Q: What is the target, and where is the site?

A: It is a PIN domain-containing protein from Clostridiaceae. The site spans helices, strands and a loop, mixing hydrophobic and charged side chains.

Q: The target sequence is: MMVREYLLDANIVITIWSKYPELFDIIEKYSWVNFNISESIAKELCKKEFKEVNGTPVLSNKFLKLLNHIVNDEVHDINKNNKNHIKIKYNYKNKFYFINGSKISSNDYNLICICEKNEKYTLVTGDKNILKSAVSILGPSKVMNFENFIEDLKQNEILIEDNCPLSSKNNTSYY

The starting nanobody, numbered sequentially along its chain, is: QVQLQESGGGLVQPGGSLRLSCAASGTTYPIIGVGWYRQAPGKERELVASILINRPPKYAESVEGRFTISRDNVKNTLYLQMNSLKPEDTAMYYCRDEFLDSWGQGTQVTVSS

Predicted starting complex, target first:
């Protein structure tokens, strides 16, 4: 059976934790879907979830639940194929990327690299700059916003009306 | 504070073996991601091997097939088994907790006849 593999940016994870805390538990009930975070995104989230108690690091339970979902970073140069004349520049001074003029963090650029290398992943992000850049590099079938992600979970029979974090009765296009 | 202590370095002849240990303390959860780094005199520190929780280990090309990283989750200890050692493996070896950005003090490995 082909497993549906989502790769989430940090803001998607934070949105789920804040507004839809049961969603990760719901997804984990099903063997034909999985969600993933990169090593770099996990490090970013770890900093947010870290607290010291008497010099001992303590991580939140919600972060510890992600440990089985961490995948390795990919390190490569997307420019070597140079499809569609995509211009990628690295700003060494401020340590971020530009993709056709859109500013992308190093962590988010790494997500695009993971998906470009591993065709099984579909990127989930709500950031307009990442969406635009990722679509131009990966193609529209490899990238989703949060609303597309929820609809895809419904189409894969993971979400039904009673457990959906967004109302499906008044489904509004966010395109 | 997470504390990392390396051990197992020493002087060994070319072709020999050493097993480095990195013991972690001061944490209530398993080490999520750890790397072994080395620094030879006059060179920059380089990643040699790494292991991310629930994922296969990764190696630098220069050591692949000769070095093996493993972990003992009960002891919260990482190991680097170094076989077929060469003079160019001579360096100070460090372990690093990649998530909390903590370094050990290092252990010297010297490969010389």
């Amino acid at each position: 059976m082909m497993v549906r593999e989502y790769l989430l940016d940090a803001n998607i994870v934070i949105t789920i934790w804040s507004k839809y805390p049961e969603l990760f538990d719901i997804i984990e009930k099903y063997s034909w879907v999985n969600f993933n975070i990169s090593e770099s995104i996990a490090k970013e989230l770890c900093k947010k979830e870290f607290k010291e108690v008497n010099g001992t690091p303590v991580l939140s339970n919600k972060f510890l639940k992600l440990l089985n979902h961490i995948v390795n970073d990919e390190v490569h140069d997307i420019n070597k194929n140079n499809k569609n004349h995509i211009k990628i520049k690295y700003n060494y001074k401020n340590k971020f990327y530009f993709i056709n003029g859109s500013k992308i963090s190093s962590n988010d650029y790494n997500l695009i690299c993971i998906c470009e290398k591993n065709e099984k992943y579909t990127l989930v992000t709500g950031d307009k700059n990442i969406l635009k850049s990722a679509v131009s590099i990966l193609g529209p079938s490899k990238v989703m916003n949060f609303e597309n992600f929820i609809e895809d979970l419904k189409q894969n029979e993971i979400l039904i009306e009673d457990n959906c974090p967004l109302s499906s009765k008044n489904n509004t296009s966010y395109y | 504070q997470v504390q990392l202590q390396e051990s197992g370095g020493g002087l060994v002849q070319p072709g020999g073996s050493l097993r480095l240990s990195c013991a972690a303390s001061g944490t209530t959860y398993p080490i999520i991601g750890v790397g072994w780094y080395r620094q030879a005199p006059g060179k920059e520190r380089e990643l040699v091997a790494s292991i991310l929780i629930n994922r296969p280990p990764k190696y630098a090309e220069s050591v692949e097939g000769r070095f093996t990283i493993s972990r003992d989750n009960v002891k919260n200890t990482l190991y680097l088994q170094m076989n077929s050692l060469k003079p160019e493996d001579t360096a100070m070896y460090y372990c690093r907790d990649e998530f909390l950005d903590s370094w050990g003090q290092g252990t010297q490995v010297t490969v010389s006849s």

How do they meet?

A: No binder here has been made or tested; structures and binding effects alike are predictions. In the binder's CDR1, Y29 lies against target P57 and L59, and I32 against L67. In CDR2, L52 touches target E39, I70 and N72, while N54 hydrogen-bonds to N68. In CDR3, F99 covers target E39, A42, K43 and C46, and L100 meets F50.

Q: Are the binder substitutions Y29N, P56H and F99I together tolerated without loss of affinity?

A: No, predicted affinity falls sharply, and no reliable pose emerges. Two contacting aromatic rings give way to smaller side chains, which may cost packing, while P56 has no steady contact to lose. The three effects cannot be separated.

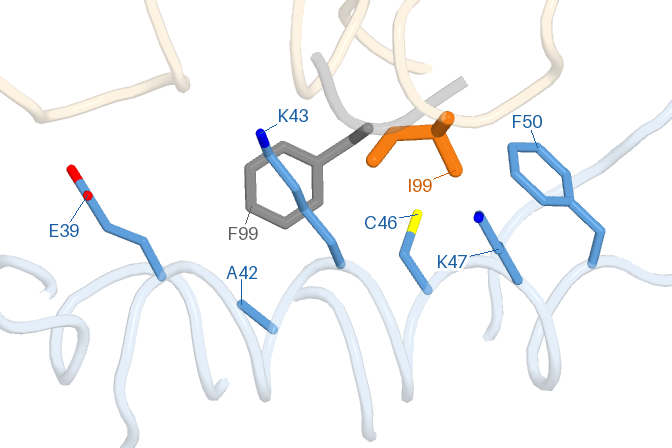
F99I near target E39, A42, K43 and C46, with the old side chain gray, the new orange and target residues blue. Here and below, any dashes link polar atoms that lie close in one sampled model; the text goes by what most predictions agree on, which may be fewer bonds.

Q: N54Y, E98R and F99M on the starting design: keep or toss?

A: Keep; predicted binding improves, making this the current lead. Y54 trades a hydrogen bond for packing against target L67 and N68. E98 only grazes target K43, whereas R98 forms a salt bridge with E39. M99 retains target A42 and K43. Elsewhere, binder R55 hydrogen-bonds to the target's I70 backbone, and binder D101 pairs with K43, though binder R96 also nears that like charge. Better charge pairing may help, but no substitution earns the credit alone.

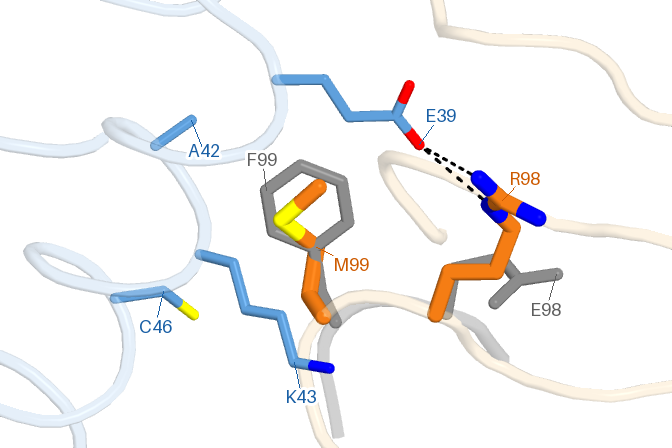
F99M and E98R near target E39, A42, K43 and C46.

Q: Sort Y29W into one of three bins: stronger binder, weaker binder, or no change.

A: Stronger binder, by prediction, and it becomes the current lead. Tryptophan keeps target P57 and L59 and adds F50, V58 and L64, so the larger ring probably fills this hydrophobic patch better. Binder M99 also gains target C46, and binder D101 a salt bridge with K47.

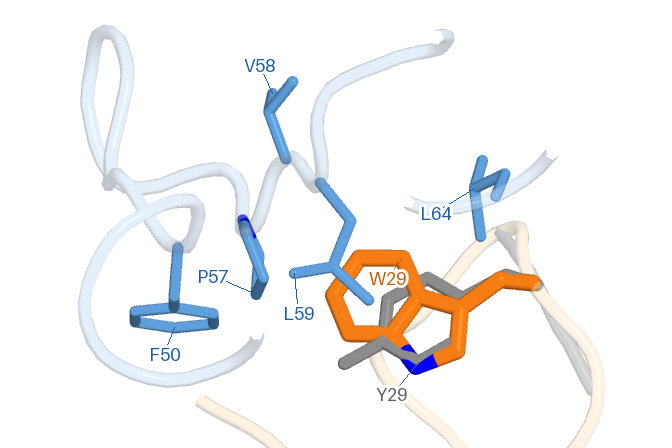
Y29W among target F50, P57, V58, L59 and L64.

Q: After R55G, does the nanobody bind more or less avidly?

A: Less avidly, the prediction suggests. Arginine hydrogen-bonds to the target backbone at N68 and I70, while glycine has no side chain to reach that loop. A new contact between binder M99 and target E39 apparently does not compensate.

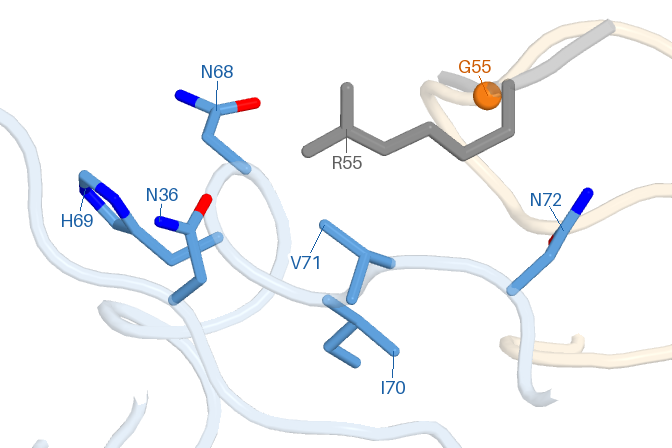
R55G beside target N68, I70, V71 and N72.

Q: Is the R98Q mutant expected to keep, gain or lose binding?

A: It is expected to keep it, and the current lead stands. The salt bridge with target E39 goes and glutamine only brushes K43, while binder Q1 gains a backbone hydrogen bond with target G55. The bridge therefore seems dispensable here.

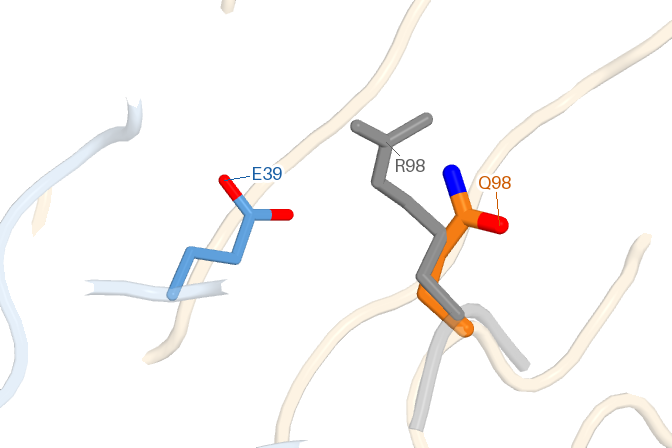
R98Q beside target E39.

Q: Is G26N tolerated without loss of affinity?

A: Yes, with predicted affinity about unchanged. Asparagine rests against target P57, which glycine hardly reaches, but the added contact brings no evident benefit and is not carried forward.

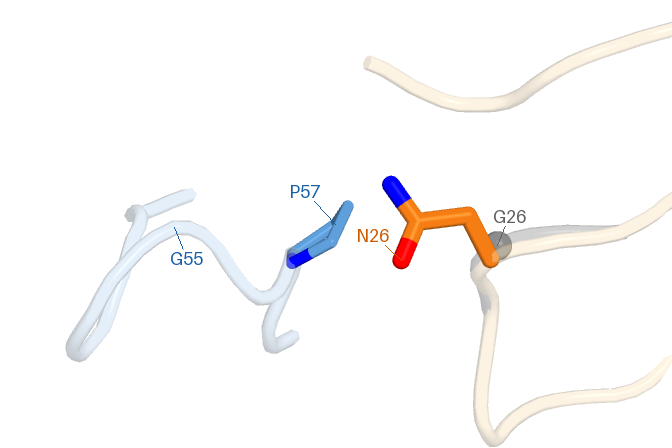
G26N near target G55 and P57.

Q: Y54T: keep or toss, binding-wise?

A: Toss; modelled binding worsens greatly. Threonine still touches target N68 but loses L67, probably because it lacks the ring's reach. Binder W29 also loses target L64, and binder M99 loses C46.

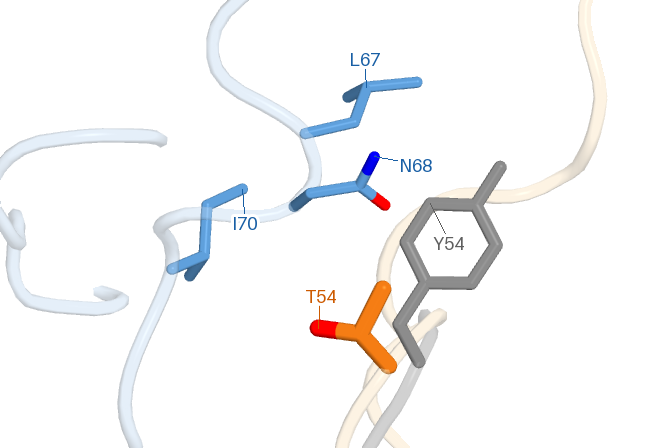
Y54T near target L67, N68 and I70.

Q: Which bin takes I32P: stronger, weaker or no change?

A: Much weaker, as computed. Isoleucine sits against target F63 and L67, and the mutant cannot be placed with confidence. Proline may both remove that hydrophobic packing and distort CDR1.

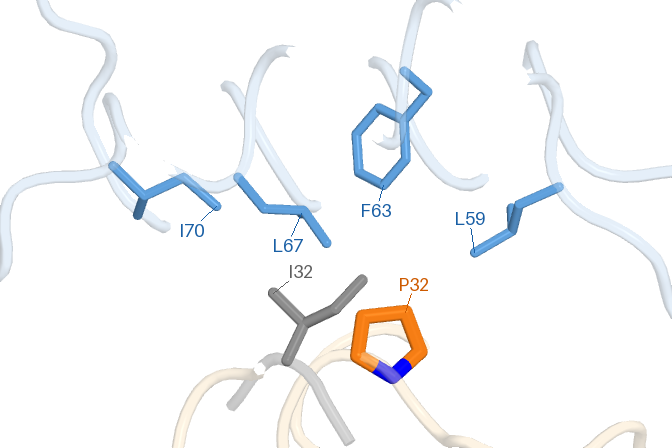
I32P near target L59, F63, L67 and I70.

Q: After R55T, is binding tighter or looser?

A: Looser, by prediction. Threonine touches and hydrogen-bonds to target N72, but gives up arginine's bonds to the N68 and I70 backbone. A short polar side chain seems an inadequate replacement.

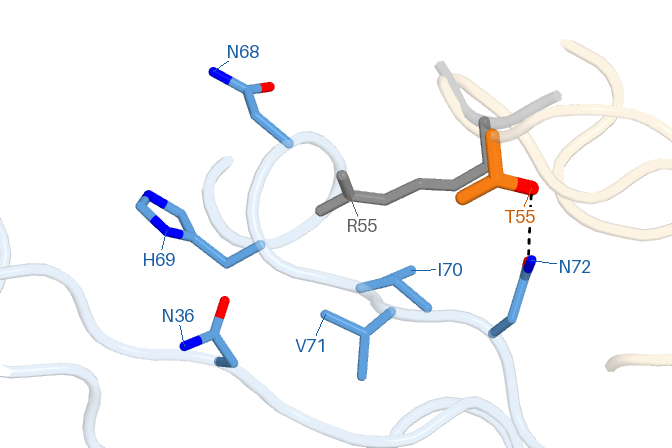
R55T beside target N68, I70 and N72.

Q: Should a mutant with I32K, L52F and R98H keep, gain or lose binding?

A: It is expected to lose heavily, with no dependable pose. Lysine brings charge to hydrophobic target F63 and L67. Phenylalanine adds bulk where leucine fits against target E39, I70, V71 and N72, and histidine is unlikely to preserve the E39 salt bridge. Any of these could contribute.

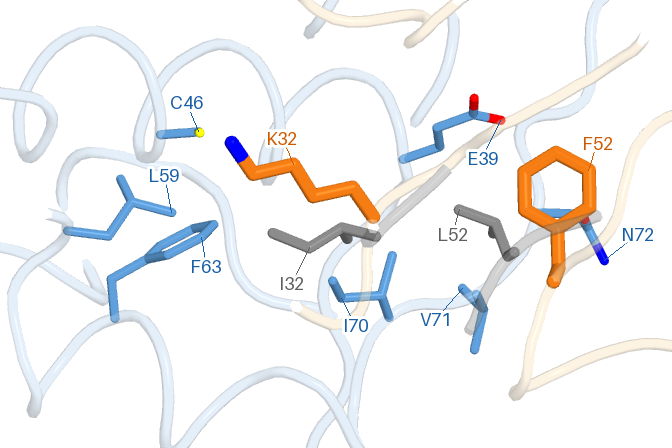
L52F and I32K laid onto the earlier design's pose, near target E39, F63, I70 and N72.

Q: Is K58N tolerated without loss of affinity?

A: Yes, computed affinity is about the same. Lysine lies against target N72 and asparagine scarcely reaches it, suggesting that this contact matters little. The current lead retains K58.

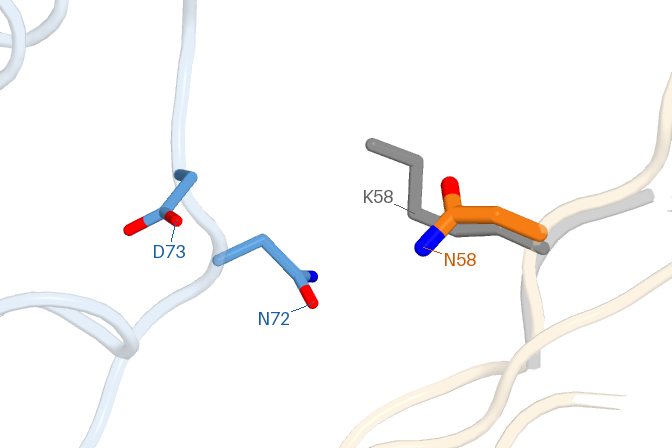
K58N near target N72 and D73.

Q: W29Y, R55M and K58F together: keep or toss?

A: Toss; predicted binding is far worse, and the pose is uncertain. Tyrosine shrinks the ring on the target's hydrophobic patch, methionine cannot make arginine's hydrogen bonds to the loop, and phenylalanine puts a ring by target N72. Earlier mutants make the first two plausible causes, though their shares are unknown.

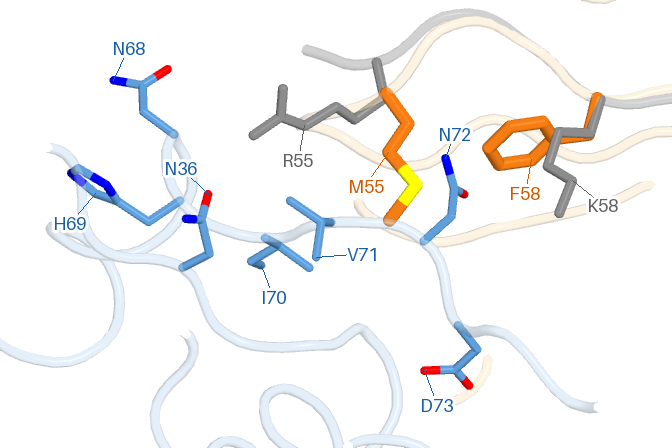
R55M and K58F laid onto the earlier design's pose, near target N68, I70 and N72.

Q: Sort V34M: stronger binder, weaker binder, or no change?

A: Stronger binder in the prediction, and now the current lead. Neither valine nor methionine steadily touches the target. Binder R55 gains target V71 while binder I32 loses F63, so the contacts do not clearly explain the gain.

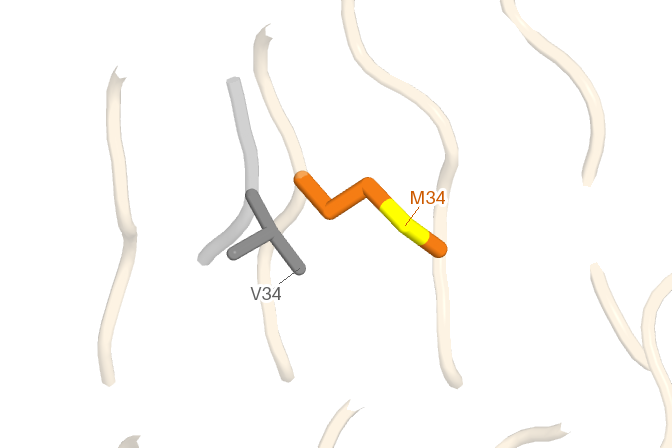
V34M, with no target residue close enough to be drawn.

Q: After D101W, does the nanobody bind more or less avidly?

A: Far less avidly, as modelled, with no trustworthy pose. Aspartate forms salt bridges with target K43 and K47. A bulky neutral ring cannot replace them, which probably explains the loss.

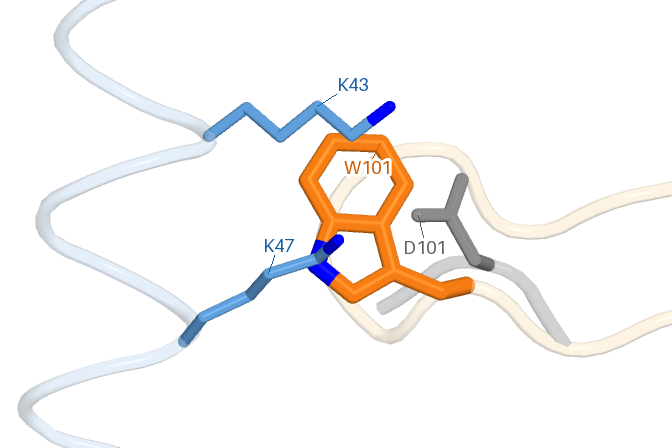
D101W laid onto the earlier design's pose, near target K43 and K47.

Q: With M34 now in the binder, is R55G expected to keep, gain or lose binding?

A: It is expected to lose a great deal. The hydrogen bond to the target's I70 backbone and the packing against V71 both vanish. Binder M99 gains target E39, but it and binder L100 lose C46, and binder Q1 loses its hydrogen bond to target E52.

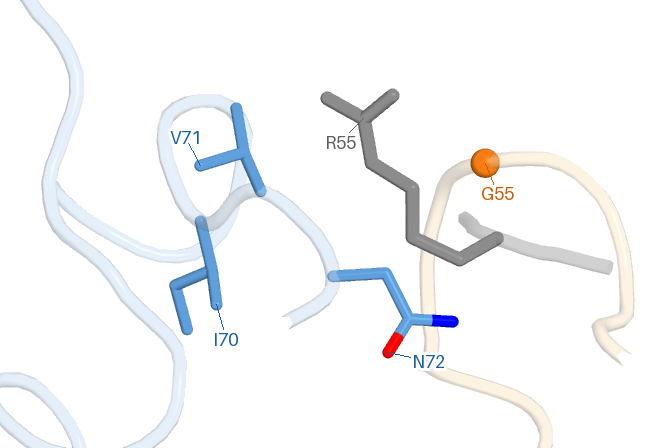
R55G beside target I70, V71 and N72.

Q: Are Y54S, R55L and L100I tolerated together?

A: No, predicted affinity drops steeply. Serine loses target L67 and N68, leucine keeps V71 but not the I70 hydrogen bond, and isoleucine only skims C46 and F50. Binder Q1 and L52 also lose target E52 and N72, respectively. The damage may be cumulative.

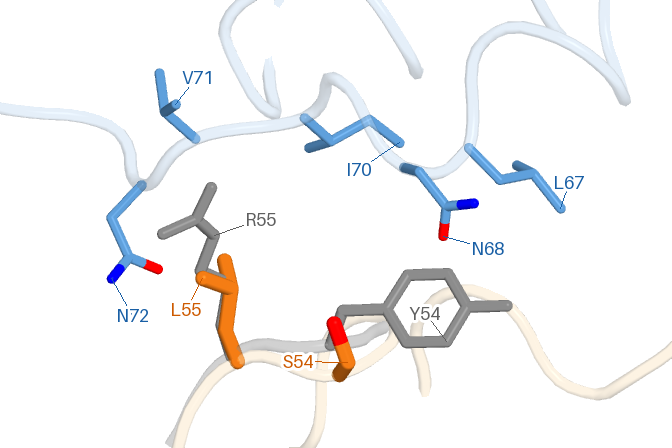
R55L and Y54S near target L67, N68, I70 and V71.

Q: R98S: keep or toss?

A: Toss; computed binding worsens. The salt bridge gives way to faint contact with target E39 and K43. Binder L52 gains target V71, while binder L100 loses C46. Since glutamine is tolerated here, serine's shortness may matter more than the missing charge.

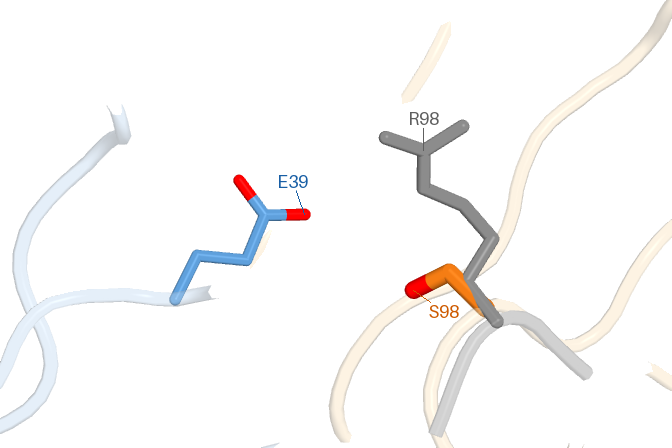
R98S beside target E39.

Q: Which design comes out best overall?

A: The one carrying Y29W, V34M, N54Y, E98R and F99M. It is predicted to bind far better than the start, with a confidently modelled interface. Its sequence is: QVQLQESGGGLVQPGGSLRLSCAASGTTWPIIGMGWYRQAPGKERELVASILIYRPPKYAESVEGRFTISRDNVKNTLYLQMNSLKPEDTAMYYCRDRMLDSWGQGTQVTVSS

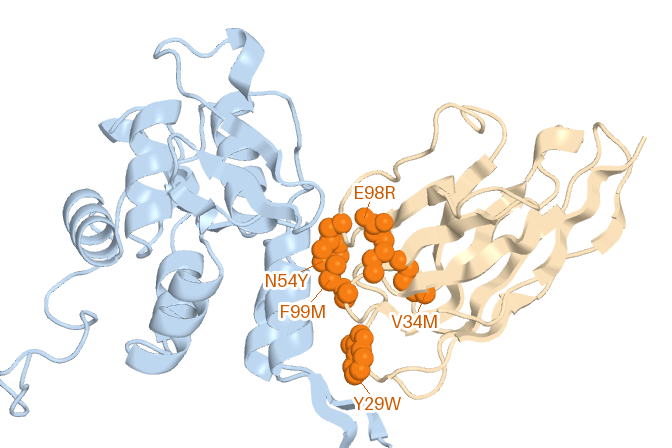
The final complex, with the target pale blue, the binder pale orange and side chains that differ from the start as orange spheres.

Q: What does this target want from a binder?

A: The predictions favor tryptophan at binder position 29, spread over target F50, P57, V58, L59 and L64. Around target L67, they favor hydrophobic isoleucine at 32 and a tyrosine ring at 54. Arginine at 55 reaches the target's loop backbone, and aspartate at 101 pairs with target K43 and K47. Position 98, near target E39, seems to want a long polar side chain, either arginine or glutamine. Methionine at 34 helps without steady contact. Binder L52, M99 and L100 supply further packing, though no mutant isolates their value.

The predictions disfavor shortening the side chains at 54, 55 or 98 to the small residues tried, proline at 32, and tryptophan in place of the acid at 101. Asparagine at 26 or 58 makes little predicted difference.